# Nanobody design against a DUF86 domain-containing protein

The target was a DUF86 domain-containing protein from Actinomycetes.

Target sequence: MVDETRVSRLLLALSEELGFLAEEAAAPVARQQDRAVRRGVKYALATAVEACVDIAHHVCASEGWGPLNNNAHSMLVLSRHGVLSADLAGRMSRAVGFRNVLVHEYIEVDEELVTARLADHGDLHEFAAAVAEFVTRSAER

Starting nanobody, numbered sequentially along the chain: EVQLVESGGGLVQAGGSLRLSCVASGITIDGNPLAWYRQPPGNERDWVATIFKRGAEYADSVKGRFTVSRDNAKNTLYLQMNSLEPEDTATYYCWDLKYLIWGQGTLVTVSS

Predicted starting complex, target first:
Amino acid sequence: MVDETRVSRLLLALSEELGFLAEEAAAPVARQQDRAVRRGVKYALATAVEACVDIAHHVCASEGWGPLNNNAHSMLVLSRHGVLSADLAGRMSRAVGFRNVLVHEYIEVDEELVTARLADHGDLHEFAAAVAEFVTRSAER
Amino acid sequence: EVQLVESGGGLVQAGGSLRLSCVASGITIDGNPLAWYRQPPGNERDWVATIFKRGAEYADSVKGRFTVSRDNAKNTLYLQMNSLEPEDTATYYCWDLKYLIWGQGTLVTVSS
């Protein structure tokens, strides 16, 4: 059974990173290009996706939807069980791939992709809503 | 008891404007991440906008047309919708991410 308190804490952790990203996305270009700020943005992007993965793993474990082969696979499993749409699961799987690049190749990451993801992380918002909706339905059972 | 109650929906012509309200009771919204979602007829809920303690984010389909804001003194979240299009027709829901609470929704119909 899904632990609502754990999901709520993970969603709030995700929202903290989304709030940081929103603030930096609105900042002047000169600030966005600052080396320290760019490192913070990369960290926030990686941490946000990690929160989504942690939620997916918790839901899958609580529902007995295992075993999971890898982090991206967890998003597809959520789609198979109706938590995420197929389109959202595909987008989230690609977000996991991007996160893997951020944590393993800090120096050689595609900076244009970082800029694009700073400007657009709507997939993370949609994930949060889909999970919240699922958790609400499960609590009513 | 904790509630979110949306209001301000209705019928509006394309190109028109509408302001939705979401009044919270039983909780304080100050500092909480709050969001607007919409469900077009026969479709899944789509994200519209989220307001954080500092700043806001918008779905691409509404950027430049919609503005989310909050009034902590009135414990109310707002969605100002300008330049409405028929594709904006949906039931609009507010959501408090901290408490995992949805409102019951308010219907917006945009006619051609």

All structures and outcomes below were computed rather than measured, and real binding may differ.

## Design 1: p.Phe52Trp/p.Leu100Thr

The variant p.Phe52Trp/p.Leu100Thr showed a loss of predicted affinity relative to the starting nanobody. It enlarged an aromatic side chain in the binder's CDR2 and put a smaller, polar one in CDR3. Neither nanobody could be placed reliably on the target, so no contacts were available to explain the loss. The starting sequence remained the parent, the best design so far and the basis for the next replacement.

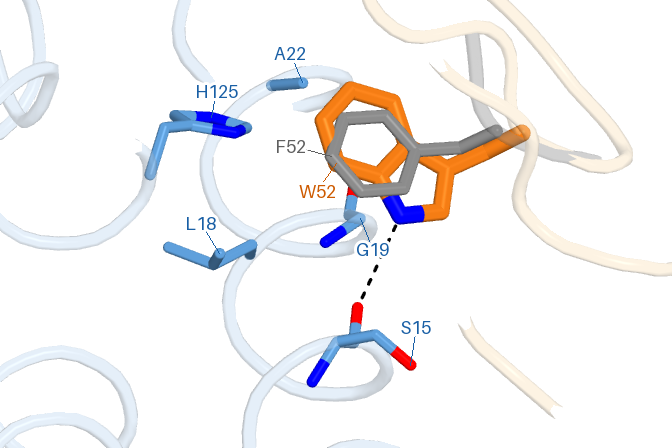
Close-up of p.Phe52Trp, with the old side chain in gray, the new one in orange, and target residues Ser15, Leu18, Gly19, Ala22 and His125 in blue. Here and below, any dashes link polar atoms that lie close in one sampled model; the text counts only contacts that most of the models share.

## Design 2: p.Glu57Asp

With p.Glu57Asp, the binder's predicted hold on the target tightened greatly. Whereas the parent had no dependable placement, Asp57 in CDR2 now rested against target Ala22 and His125 and formed hydrogen bonds with target His121 and His125, all in helices.

Aspartate carries the same charge as glutamate but is one methylene shorter. The shorter, less flexible side chain probably presented its carboxylate to the histidines at a more suitable distance. This design became the parent.

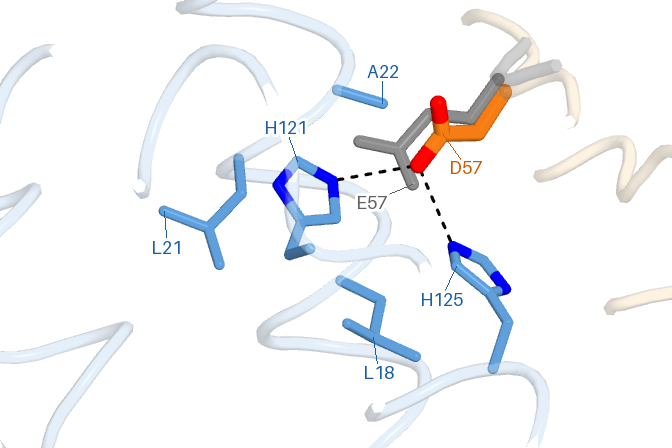
Close-up of p.Glu57Asp with target Leu18, Leu21, Ala22, His121 and His125.

## Design 3: p.Phe52Leu

The replacement p.Phe52Leu seemed to hurt predicted binding. In the parent, the CDR2 residue Phe52 lay against target Ser15, Leu18 and Gly19. Leucine touched the same residues, and binder Lys63 even gained a hydrogen bond to the backbone of target Ala119.

The contacts alone therefore did not explain the loss. One inference is that a flat ring covered this patch better than a branched chain, since glycine leaves the helix surface exposed. The parent was retained.

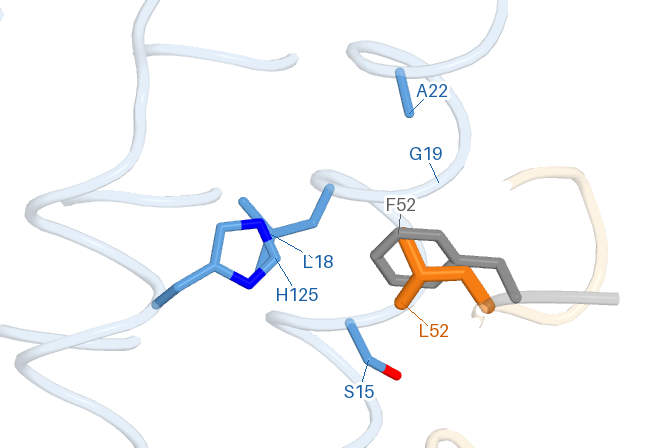
Close-up of p.Phe52Leu with target Ser15, Leu18, Gly19, Ala22 and His125.

## Design 4: p.Phe52Asn/p.Asp57Tyr

The variant p.Phe52Asn/p.Asp57Tyr brought a large drop in predicted affinity. The binder no longer had a well-defined position, so neither the Phe52 contacts around target Leu18 nor the Asp57 hydrogen bonds to the target histidines had a reliable counterpart.

A hydrophobic ring had become a small amide, and a compact acid had become a bulky, neutral ring. Either could have been harmful, and this design could not separate them. Both were discarded.

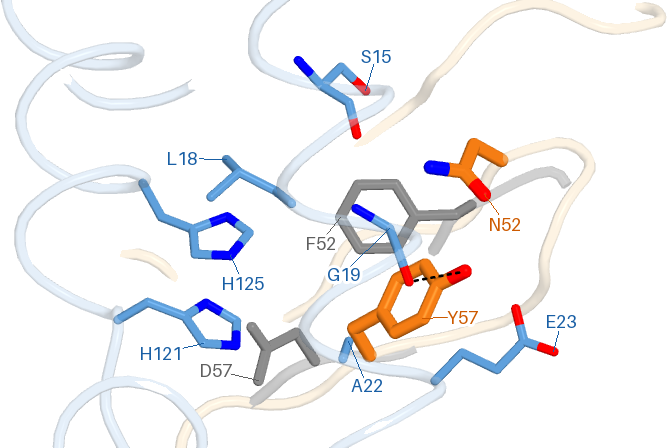
Close-up of p.Phe52Asn/p.Asp57Tyr with target Ser15, Leu18, Gly19, Ala22, Glu23, His121 and His125.

## Design 5: p.Phe52Leu/p.Asp57Glu

With p.Phe52Leu/p.Asp57Glu, the modelled hold loosened sharply. Yet Leu52 still met target Ser15, Leu18 and Gly19, and Glu57 kept the hydrogen bonds to target His121 and His125. Packing was even added between Glu57 and target His121, and between binder Arg54 and target Gly19.

Leu52 alone had cost less in design 3, which pointed to glutamate as a further burden, in agreement with design 2. The longer acid could reach the same partners, but perhaps only in a less favorable geometry. The parent stayed unchanged.

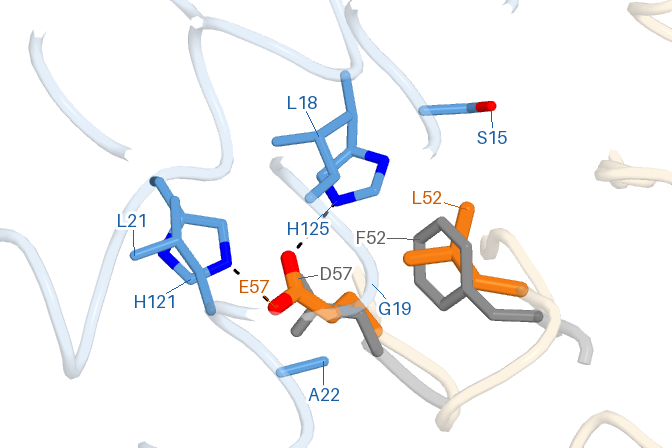
Close-up of p.Phe52Leu/p.Asp57Glu with target Ser15, Leu18, Gly19, Leu21, Ala22, His121 and His125.

## Design 6: p.Thr50Pro

The replacement p.Thr50Pro appeared to hurt predicted binding severely. Thr50 in CDR2 had both leaned against target His125 and hydrogen-bonded to it. The variant adopted a different orientation, in which Pro50 only grazed target Ser8.

Proline has neither a hydroxyl nor a backbone amide hydrogen, and it restricts the backbone. It probably removed a partner of His125 and may also have distorted the start of the loop. Thr50 was kept.

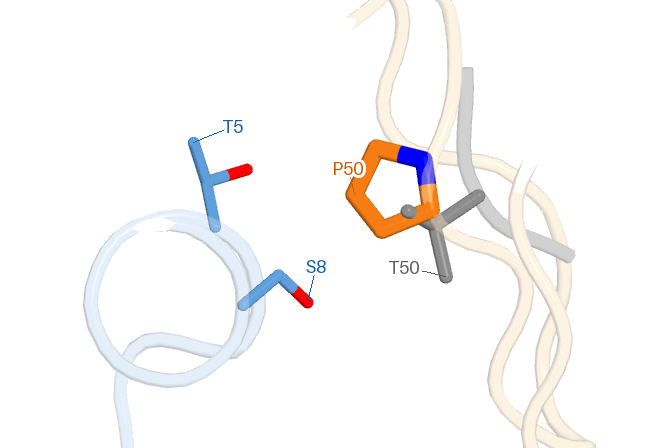
Close-up of p.Thr50Pro with target Thr5 and Ser8, the old binder being overlaid on the new pose.

## Design 7: p.Pro33Arg/p.Asp57Ser

For p.Pro33Arg/p.Asp57Ser, predicted affinity fell steeply. Pro33 in CDR1 had nestled against target Leu12 and Ser15, whereas Arg33 made only slight contact with Leu12. Ser57 merely brushed target Ala22, His121 and His125, without the hydrogen bonds of aspartate.

A long, charged arginine was plausibly a poor substitute for a compact nonpolar ring, and serine lacked the reach and charge of the acid. Their separate costs were unknown, and neither was carried forward.

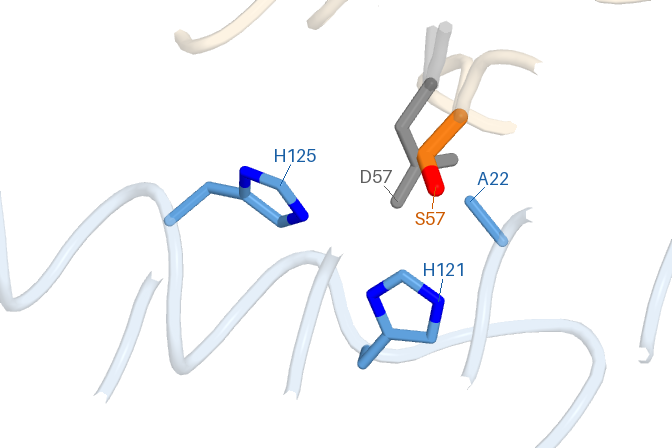
Close-up of p.Asp57Ser with target Ala22, His121 and His125.

## Design 8: p.Pro33Thr/p.Phe52Gly

With p.Pro33Thr/p.Phe52Gly, the binder's expected hold became much looser. Both original side chains had sat along the target helix running through Leu12, Ser15 and Gly19. The variant docked differently, with Thr33 hydrogen-bonding to target Glu4 and Gly52 only just reaching that residue.

Removing both rings probably left too little nonpolar surface to maintain the original placement, and the new hydrogen bond did not compensate. The parent was retained.

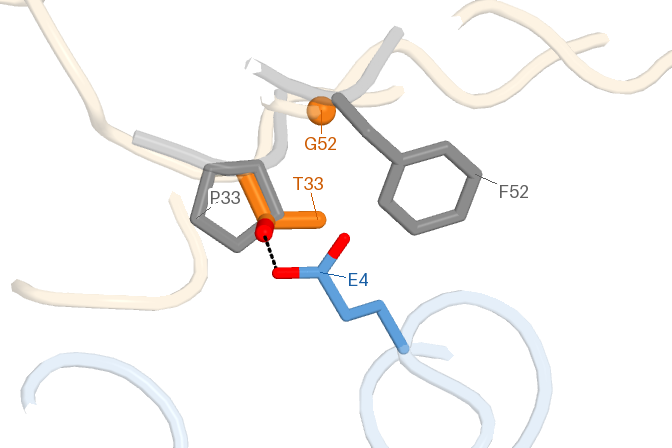
Close-up of p.Pro33Thr/p.Phe52Gly with target Glu4, the old binder being overlaid on the new pose.

## Design 9: p.Asn32Asp/p.Ala56Ile

The pair p.Asn32Asp/p.Ala56Ile seemed to help predicted binding. Position 32 in CDR1 had no persistent target contact as either asparagine or aspartate. Position 56 in CDR2 made only glancing contact with target Ala22 before and after.

These contacts did not account for the improvement. The added charge or the beta-branched isoleucine might have steadied a loop, but neither replacement was tested alone. Both were carried forward in the new parent.

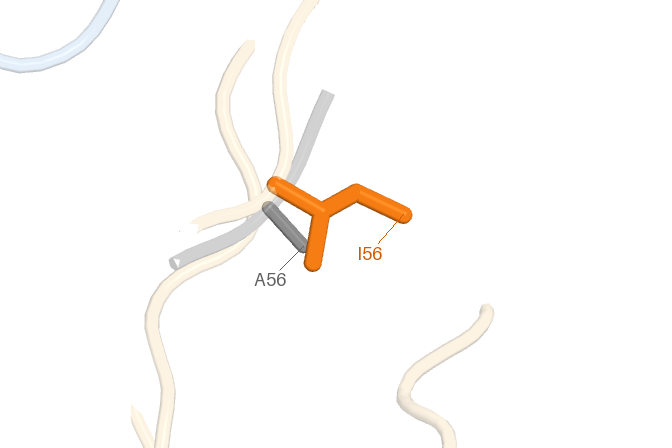
Close-up of p.Ala56Ile, with no target residue near enough to be drawn.

## Design 10: p.Asp30Ser

The variant p.Asp30Ser was about level with the parent in predicted affinity. Neither side chain at this CDR1 position engaged the target consistently, which probably explains why removing the charge mattered so little. With no clear gain, Asp30 was kept.

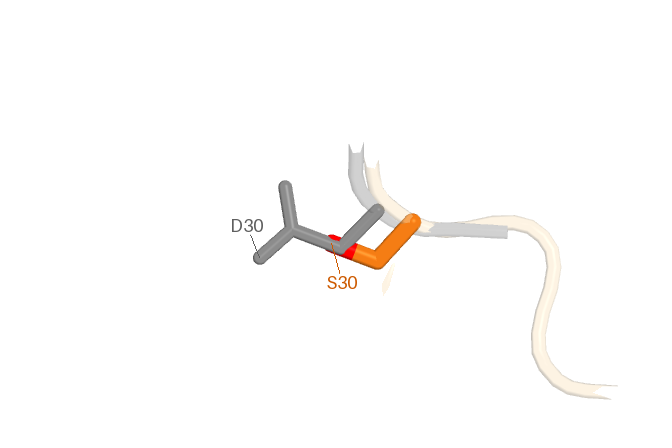
Close-up of p.Asp30Ser, with no target residue near enough to be drawn.

## Design 11: p.Phe52Gly

With p.Phe52Gly, the predicted hold weakened drastically. In the current parent, Phe52 contacted target Ser15, Leu18, Gly19, Ala22 and His125, bridging two helical stretches. With glycine, the binder had no trustworthy placement.

Unlike design 8, this design isolated the removal of the Phe52 side chain. The likely costs were an unfilled space in the interface and a more flexible loop. Phe52 stayed.

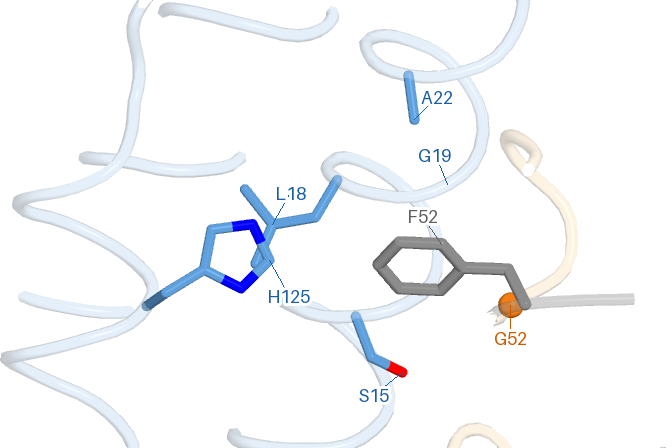
Close-up of p.Phe52Gly with target Ser15, Leu18, Gly19, Ala22 and His125, the variant being overlaid on the earlier design's pose.

## Design 12: p.Arg54His/p.Leu100Arg

The pair p.Arg54His/p.Leu100Arg appeared to do great harm to predicted binding. Arg54 in CDR2 had formed a salt bridge with target Glu23, and Leu100 in CDR3 had rested against target Ser8. The variant's position on the target was uncertain.

Histidine is shorter than arginine and mostly neutral, making it a poor replacement in a salt bridge. Arginine at position 100 introduced charge where a nonpolar side chain had fitted. Either could explain the result, and both were dropped.

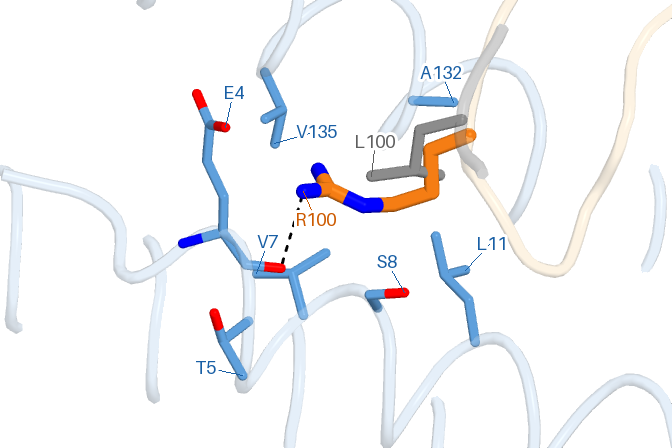
Close-up of p.Leu100Arg with target Glu4, Thr5, Val7, Ser8, Leu11, Ala132 and Val135.

## Design 13: p.Gly55Lys

The variant p.Gly55Lys suffered a large loss of predicted affinity. Gly55 in CDR2 had skimmed target Gly19, Ala22 and Glu23, while the lysine variant could not be positioned with confidence.

Although lysine might have paired with target Glu23, there may have been no room for it so close to the helix. Alternatively, the loop may have needed backbone angles that glycine adopts most easily. The parent was unchanged.

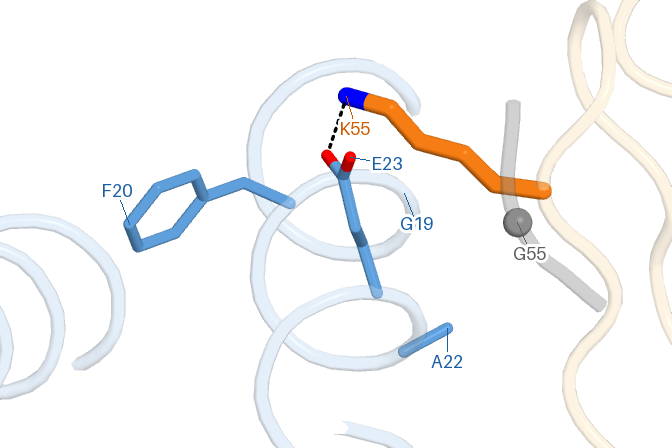
Close-up of p.Gly55Lys with target Gly19, Phe20, Ala22 and Glu23.

## Design 14: p.Asp57Leu/p.Lys98Ser

With p.Asp57Leu/p.Lys98Ser, the computed hold slackened greatly. Asp57 had fitted against target Ala22, His121 and His125 and hydrogen-bonded to the histidines. Lys98 in CDR3 had lain against target Leu12 while its backbone hydrogen-bonded to target Ser8. No reliable binding arrangement emerged for the variant.

Leucine resembles aspartate in shape, but its side chain cannot form hydrogen bonds. Serine retains the backbone groups of lysine but lacks the long hydrocarbon stem. The loss could not be assigned to either alone, and neither was kept.

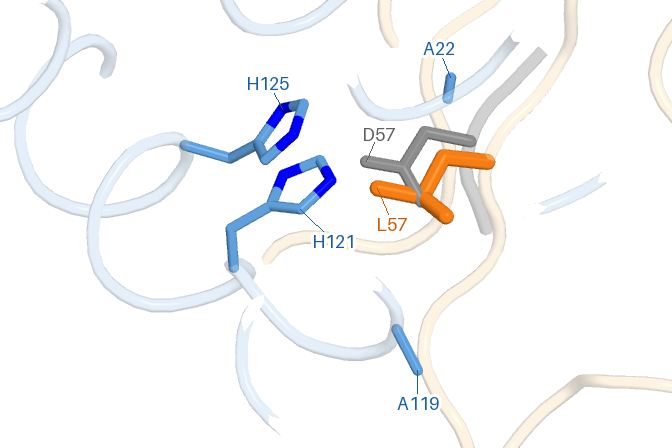
Close-up of p.Asp57Leu with target Ala22, Ala119, His121 and His125.

## Design 15: p.Phe52Asn

The replacement p.Phe52Asn seemed to hurt predicted binding badly. The broad contact of Phe52 gave way to hydrogen bonds from Asn52 to target Ser15, including its backbone. Binder Arg54 also gained a salt bridge with target Glu16 and contacts with target Gly19 and Phe20.

These additions did not rescue the design. Together with the leucine and glycine variants, this suggested that position 52 depended on broad nonpolar coverage. The parent was retained.

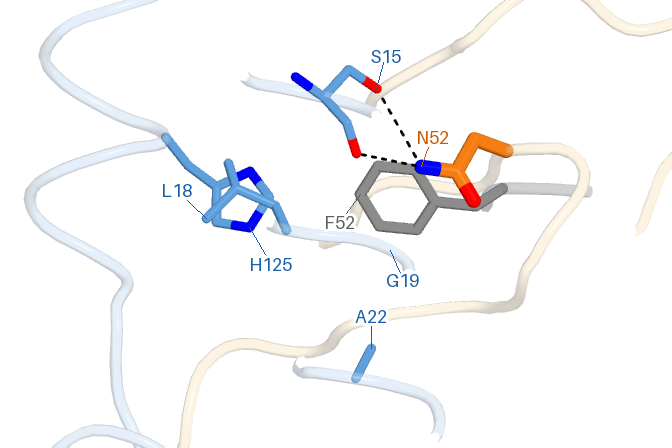
Close-up of p.Phe52Asn with target Ser15, Leu18, Gly19, Ala22 and His125.

## The resulting nanobody

Design 9 was the best overall, carrying p.Asn32Asp/p.Ala56Ile/p.Glu57Asp. Its predicted binding was far better than that of the start, and its interface was modelled with confidence.

Final sequence: EVQLVESGGGLVQAGGSLRLSCVASGITIDGDPLAWYRQPPGNERDWVATIFKRGIDYADSVKGRFTVSRDNAKNTLYLQMNSLEPEDTATYYCWDLKYLIWGQGTLVTVSS

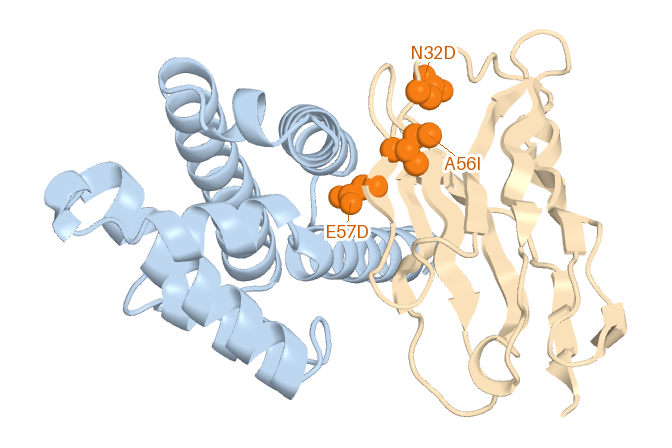
The whole final complex, with the target in pale blue, the binder in pale orange, and side chains differing from the start as orange spheres.

## What the predictions favored

The predictions favored an interface centered on CDR2. Binder position 57 was best served by a short acid facing target His121 and His125, supported by the small, hydroxyl-bearing Thr50. Position 52 favored phenylalanine over leucine, asparagine or glycine, and position 55 favored glycine over lysine. The long, positive Arg54 paired with target Glu23, while the compact Pro33, the stem of Lys98 and the nonpolar Leu100 covered the target helix from Ser8 to Ser15. These four were replaced only in pairs, so their individual importance was less certain. Asp32 and Ile56 helped as a pair, for reasons that remained unclear.

Several untested binder residues completed the modelled interface. The aromatic Tyr37, Trp47 and Trp95 lay along the target helix from Gly122 to Ala132, and Arg45 formed a salt bridge with target Glu133. Binder Asp46 and Asp60 sat near the like charges of target Glu126 and Asp120, respectively, leaving possible repulsions unexplored.

The predictions argued against lengthening the acid at position 57, placing proline at 50, adding a long side chain at 55, or trading the ring at 52 for hydrogen bonds. Extra contacts did not by themselves make a better design, and fit to the helical surface appeared to matter more.